User: A glutamine just past the end of a helix marks the site on this target, an Xcc1710-like domain-containing protein. The binder is a nanobody.

Target: MSLQLQTDSGQKLFTGHGEGYVSVNTHRYRQPIVVMAAEVRTDWPATDFAALTSAHFEYFLALQPEVLLLGTGARQQFAHPELYRELIKARIGIEFMDTPAACRTYNILVAEDRKVVAAVLI

Starting design: QVQLQESGGGLVQAGGSLRLSCAGSGRTSSIDVMAWFRQAPGKEREFVSSIRLSDGRAVYRDSVKGRFTIARDNAANAVYLQMNSLKPEDTAVYYCAAFSFKEGKRYWGQGTQVTVSS

A model of the two together, with the target as the first chain:
Amino acid sequence: MSLQLQTDSGQKLFTGHGEGYVSVNTHRYRQPIVVMAAEVRTDWPATDFAALTSAHFEYFLALQPEVLLLGTGARQQFAHPELYRELIKARIGIEFMDTPAACRTYNILVAEDRKVVAAVLI
Amino acid sequence: QVQLQESGGGLVQAGGSLRLSCAGSGRTSSIDVMAWFRQAPGKEREFVSSIRLSDGRAVYRDSVKGRFTIARDNAANAVYLQMNSLKPEDTAVYYCAAFSFKEGKRYWGQGTQVTVSS
């Protein structure tokens, strides 16, 4: 017997990943996305990790999540703290991990009712 | 389902002050964060400040820290932006926004013009 939790009318959860994509609920995305329990957003202007700027991190200030998970693509990468200094000042936790790990960690935190945002690069 | 109305914009000399107000109406009980954004001509809309309604934690864009203060009045379903030491580069249309994590919706006001003359 399997436990089938939320679907498209409820929480947004990562349901898969692969070469060049991630899946949320029943939708596949081939571009960077921002995911939270109620919404998938495609308006984050980030393209790839090397091109991230402080403005890309400041996007999340308006959301005031408890935790931001930044999925860095196929490999874990870390940004210089100067780029996300404003998140630190706002007491927004930020964790860098490869995108598959970000998907898994996001699903766990959402299940715990944490106010988590996942921003994933492909 | 949530409606936001800004007020308080206008023309002011550099070094002056303005106070923006944003009143919310409708189903506001699910709103977690209220925020101010601004858009200068030819530029993208940018974040200015936000406030978490549950505890009043305020966040500011670096360029406005020490000059702008966001405040909430939860009983009135309103937020305010006190803008001091205004500079010409603060000239923009200022938009109020409200966000619900649960509903995944962002609501926008119509905007209020702020013009700072040198």

How do they meet?

Model: All structures and outcomes here are computed, not measured, with each effect reflecting how a prediction rates the interface. Numbering is sequential along each chain, without an antibody scheme.

That glutamine is the target's Q64, which hydrogen-bonds with the nanobody's CDR2 loop. Binder framework residues F37 and F47 cover the adjacent helix, while CDR3 reaches the strands carrying the target's M36 and V117.

User: The first round is G104D, at a CDR3 glycine that grazes the target's A38 and E39. Is it a favourable change?

Model: No, it is predicted to be strongly unfavourable. No reliable binding arrangement emerges. Aspartate may crowd the loop or be repelled by E39.

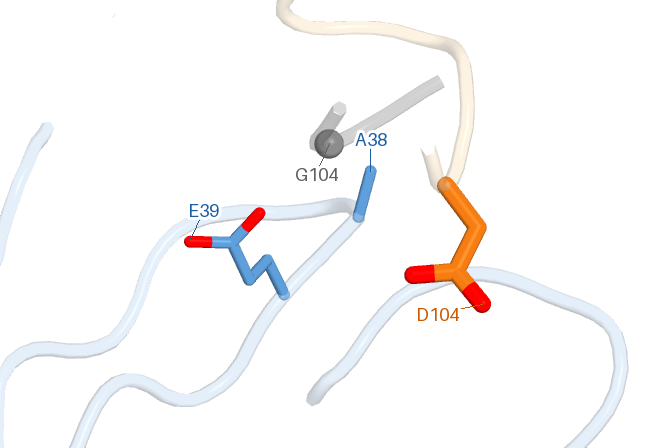
G104D is overlaid on the earlier pose, with the old residue gray, the new one orange and target A38 and E39 blue. Throughout, dashed lines are the polar contacts of just the one model drawn; the description keeps to bonds found in a majority of the models.

User: The binder's F99, also in CDR3, rests against the target's M36 and L63. Does F99E improve, impair or maintain binding?

Model: It likely impairs binding severely. The nanobody cannot be placed with confidence, perhaps because burying a negative charge against these hydrophobic residues is costly.

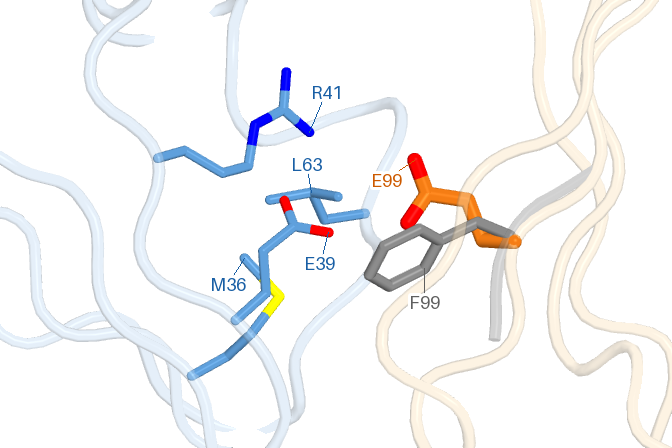
F99E is overlaid on the earlier pose beside target M36, E39, R41 and L63.

User: Does F99H, at that same contact with M36 and L63, weaken or strengthen the grip?

Model: It strengthens the predicted grip and becomes the working design, the baseline for further changes. H99 keeps L63 but leaves M36. The binder's R106 also gains contact with the target's R41 and a salt bridge to D43. A smaller, more polar ring may suit this border between hydrophobic and charged residues.

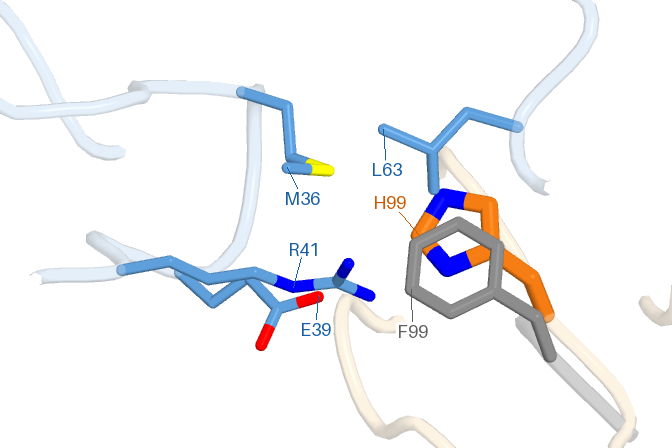
F99H is shown with target M36, E39, R41 and L63.

User: In CDR2, R57 hydrogen-bonds through its backbone to the target's Q64. It also bonds to the backbone of A90 and R91 and lies against R91, a like charge. Is R57W likely to hurt?

Model: Yes, on this design it likely hurts a great deal. There is no dependable model of the complex, so the contacts offer no explanation.

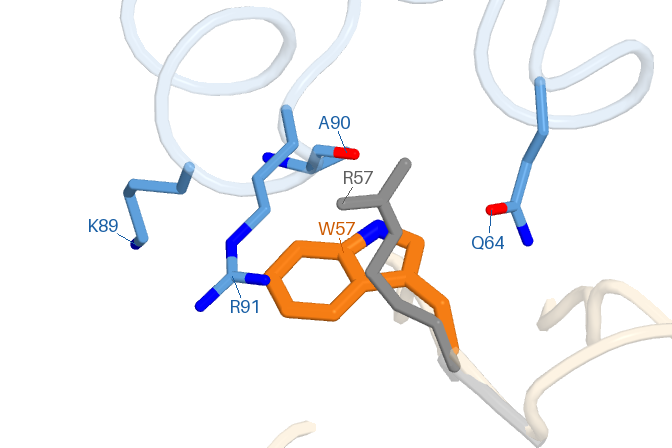
R57W is overlaid on the earlier pose beside target Q64, K89, A90 and R91.

User: F101 in CDR3 nestles among the target's M36, L63, P65, K115 and V117. Is F101A an improvement or a regression?

Model: A large predicted regression, with no convincing placement. Alanine's methyl group probably leaves this mostly hydrophobic pocket unfilled.

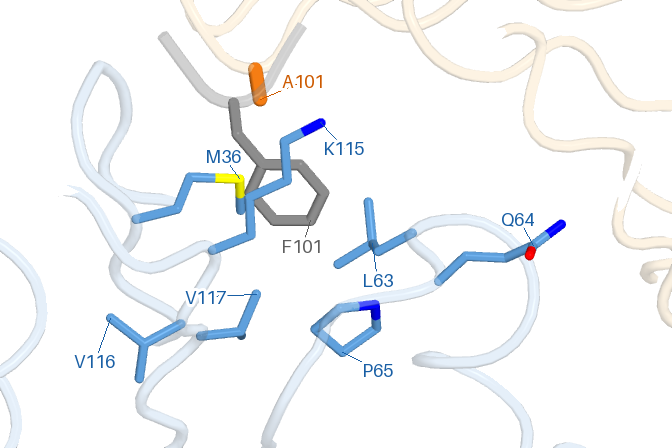
F101A is shown with target M36, L63, Q64, P65, K115, V116 and V117.

User: R106 in CDR3 forms a salt bridge with the target's D43 but presses against the positive R41. What is the impact of R106Q?

Model: Predicted binding strength increases, and R106Q joins F99H in the working design. Q106 hydrogen-bonds to R41, and the binder's H99 gains a hydrogen bond to the target's E39. Replacing charge repulsion with a neutral partner for R41 apparently outweighs the lost salt bridge.

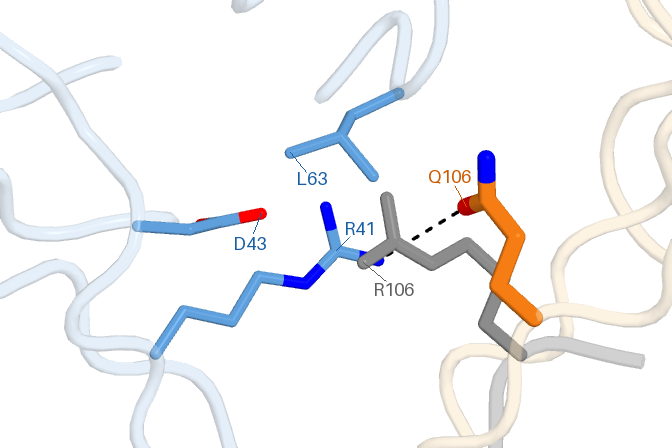
R106Q is shown with target R41, D43 and L63.

User: A35 in CDR1 only brushes the target's A62. Is A35Y favourable?

Model: No, the prediction is highly unfavourable and gives no trustworthy complex. There is probably too little room for tyrosine against the helix.

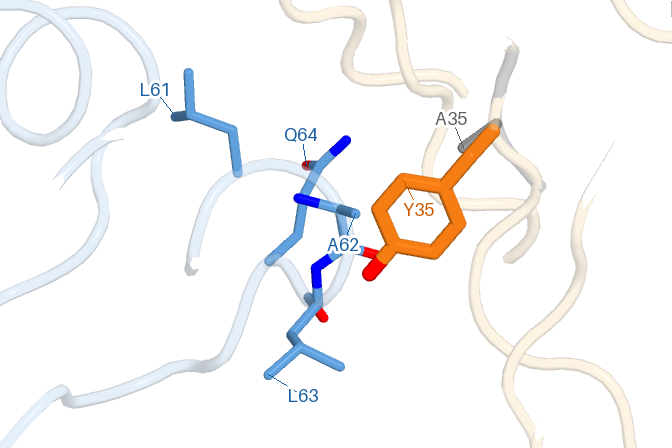
A35Y is overlaid on the earlier pose beside target L61, A62, L63 and Q64.

User: The binder's H99 now hydrogen-bonds to the target's E39 and R41 and touches L63. Does H99A improve, impair or maintain binding?

Model: It likely impairs binding greatly, leaving the placement uncertain. Alanine cannot make those side-chain hydrogen bonds and presumably covers less of L63.

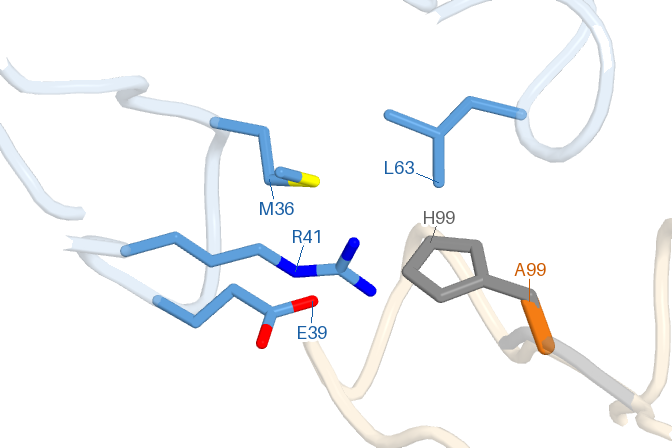
H99A is overlaid on the earlier pose beside target M36, E39, R41 and L63.

User: D32 in CDR1 makes a salt bridge with the target's K115. Does D32I weaken or strengthen the grip?

Model: It sharply weakens the expected grip, and no clear binding mode appears. Isoleucine offers the lysine no opposite charge, which may account for the loss.

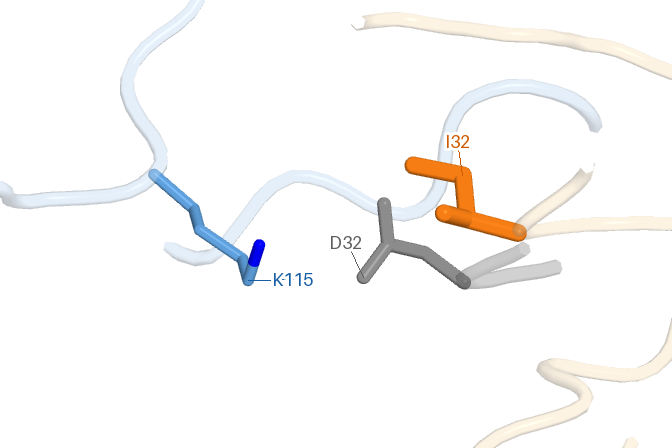
D32I is shown with target K115.

User: Is G104L likely to hurt, where the binder's glycine lightly meets the target's A38 and E39?

Model: Yes, it likely hurts badly. Leucine settles against A38, but the binder's H99 loses its bond to E39, and F101 loses contact with the target's L63. Since aspartate also fares poorly, the loop may need glycine's small size or flexibility.

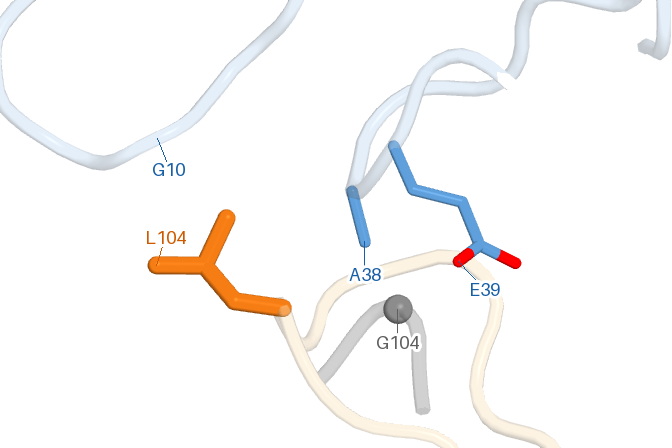
G104L is shown with target G10, A38 and E39.

User: This round tries R57W with Q106 present. The binder's R57 has its backbone bond to the target's Q64 and lies against A90 and the like-charged R91. Improvement or regression?

Model: A large predicted improvement, so R57W enters the working design. W57 keeps the Q64 bond, lies against A90 and R91, and hydrogen-bonds to A90's backbone. The binder's V33 gains contact with Q64, while S50 gains contact with A62 and a backbone bond to Q64. H99 loses its bond to the target's E39, and F101 its contact with L63.

Tryptophan plausibly covers this patch without repelling R91. Yet the variant differs from the earlier R57W only by R106Q, and the contacts do not explain the reversal.

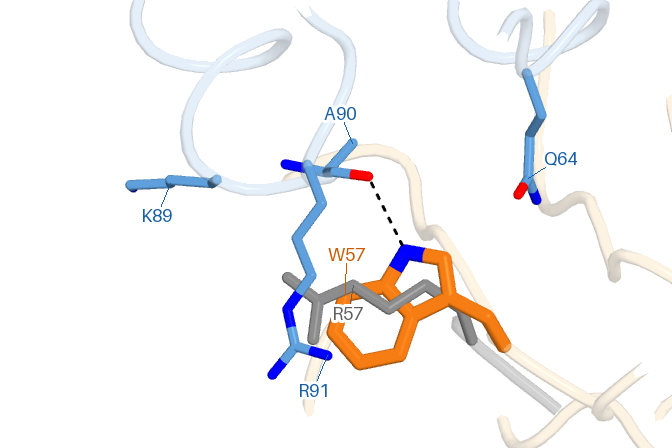
R57W is shown with target Q64, K89, A90 and R91.

User: The binder's H99 now touches the target's L63 and hydrogen-bonds to its backbone. What is the impact of H99Y?

Model: Computed binding strength decreases steeply. Tyrosine contacts the target's M36, E39 and L63 and hydrogen-bonds to E39, while the binder's D32 and F101 regain K115 and L63, respectively. However, the bond to L63's backbone disappears, as do S50's recent gains and a backbone bond between F101 and the target's A37. The larger ring may shift how the nanobody sits.

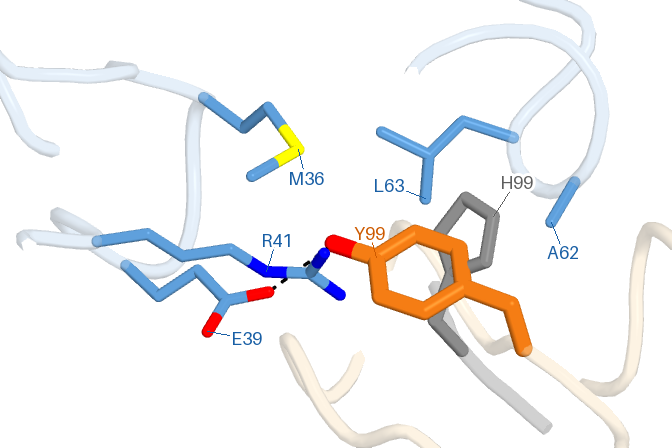
H99Y is shown with target M36, E39, R41, A62 and L63.

User: The binder's W57 covers the target's A90 and R91 and bonds to Q64 and A90. Is W57G favourable?

Model: No, it is predicted to be very unfavourable. Glycine retains only the backbone bond to Q64. Other contacts shuffle, with the binder's R52 gaining a bond to Q64 and V33 losing touch with it. The indole's coverage of A90 and R91 therefore seems important.

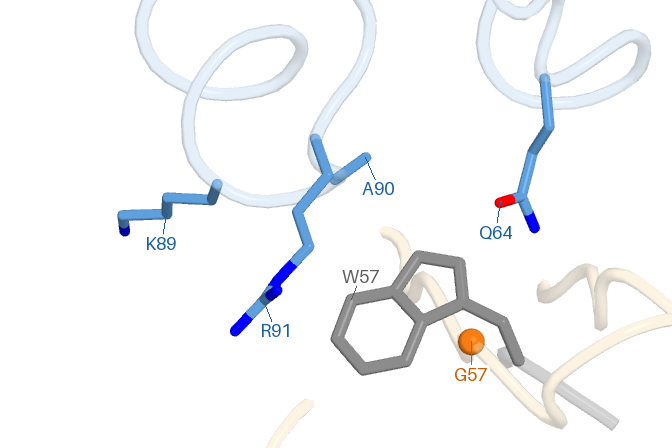
W57G is shown with target Q64, K89, A90 and R91.

User: The binder's F101 now sits among the target's M36, P65, K115 and V117, with backbone-to-backbone bonds to A37 and A38. Does F101E improve, impair or maintain binding?

Model: It likely impairs binding drastically. No credible complex results, probably because a carboxylate is poorly suited to this greasy pocket.

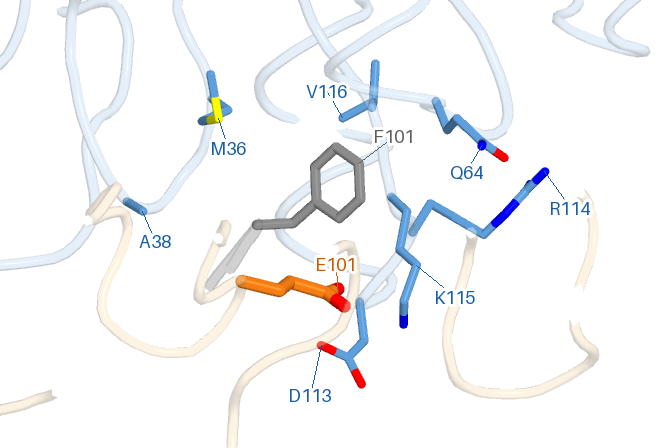
F101E is overlaid on the earlier pose beside target M36, A38, Q64, D113, R114, K115 and V116.

User: Starting from those same pocket contacts and backbone bonds, does F101P weaken or strengthen the grip?

Model: It greatly weakens the modelled grip, and the placement is unresolved. Proline lacks both the aromatic ring and a backbone NH, so it may disrupt packing and hydrogen bonding together.

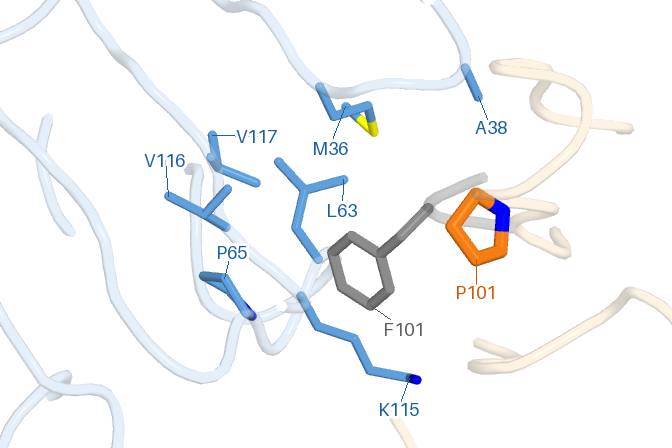
F101P is overlaid on the earlier pose beside target M36, A38, L63, P65, K115, V116 and V117.

User: Is F101I, in that same pocket, likely to hurt?

Model: Yes, it likely hurts severely, with no reliable fit. Hydrophobicity alone seems insufficient, and the pocket may need phenylalanine's reach and flat shape.

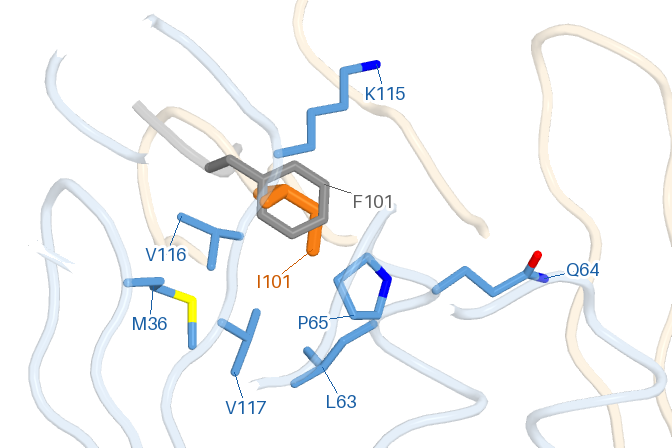
F101I is shown with target M36, L63, Q64, P65, K115, V116 and V117.

User: H99F restores the binder's original residue where histidine touches the target's L63 and bonds to its backbone. Improvement or regression?

Model: A large predicted regression, without a well-defined complex. Phenylalanine cannot make that hydrogen bond, though this is at most a partial explanation, since the starting design accommodates it.

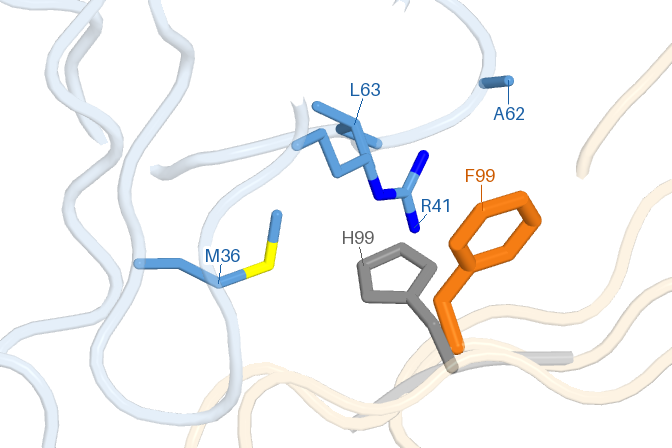
H99F is overlaid on the earlier pose beside target M36, R41, A62 and L63.

User: E103 in CDR3 just skims the target's A38. What is the impact of E103S?

Model: Expected binding strength decreases sharply. Serine skims A38 too, and the binder's D32 and F101 regain the target's K115 and L63. But S50 loses its A62 contact and backbone bond to Q64, and H99 its bond to L63. The effect may run through loop shape, as the local contact does not explain it.

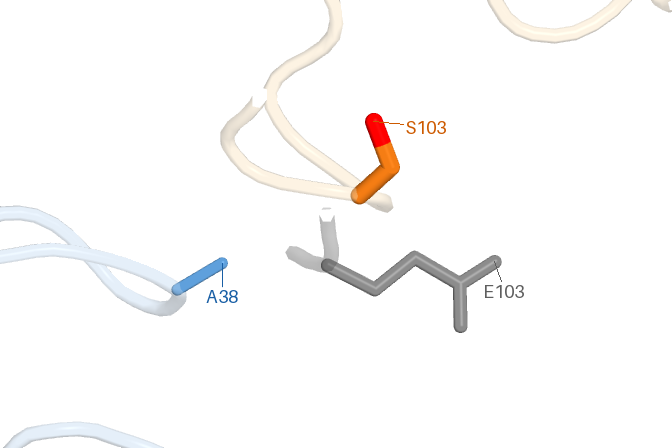
E103S is shown with target A38.

User: Which design is best overall, and what does this target want?

Model: The best carries F99H+R106Q+R57W. It is predicted to bind far better than the start, with a confidently modelled interface.

Final design: QVQLQESGGGLVQAGGSLRLSCAGSGRTSSIDVMAWFRQAPGKEREFVSSIRLSDGWAVYRDSVKGRFTIARDNAANAVYLQMNSLKPEDTAVYYCAAHSFKEGKQYWGQGTQVTVSS

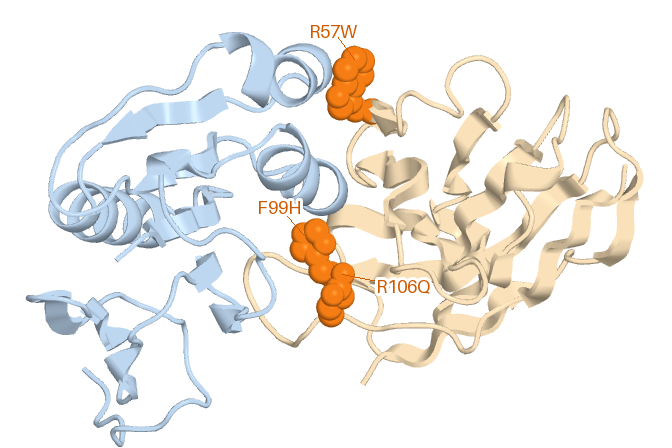
The final complex shows the target in pale blue and the binder in pale orange, with the changed side chains W57, H99 and Q106 as orange spheres.

In CDR3, the predictions favour phenylalanine at 101 for the pocket formed by the target's M36, P65, K115 and V117. They prefer histidine at 99, a compact polar ring beside the target's L63, and neutral glutamine at 106 opposite R41. In CDR2 they favour tryptophan at 57 against the target's A90 and R91, though only in the design that already has Q106.

The binder's F37, F47, S50 and V59 cover the target's stretch from L61 to Q64, while K65 and K102 form salt bridges with the target's E86 and D113. No round tests those positions.

The predictions argue against negative charge at binder positions 99, 101 and 104, added bulk at 35 and 104, and stripping the rings from 57, 99 or 101. They also favour keeping D32 and E103, even though neither makes a prominent contact in the final model.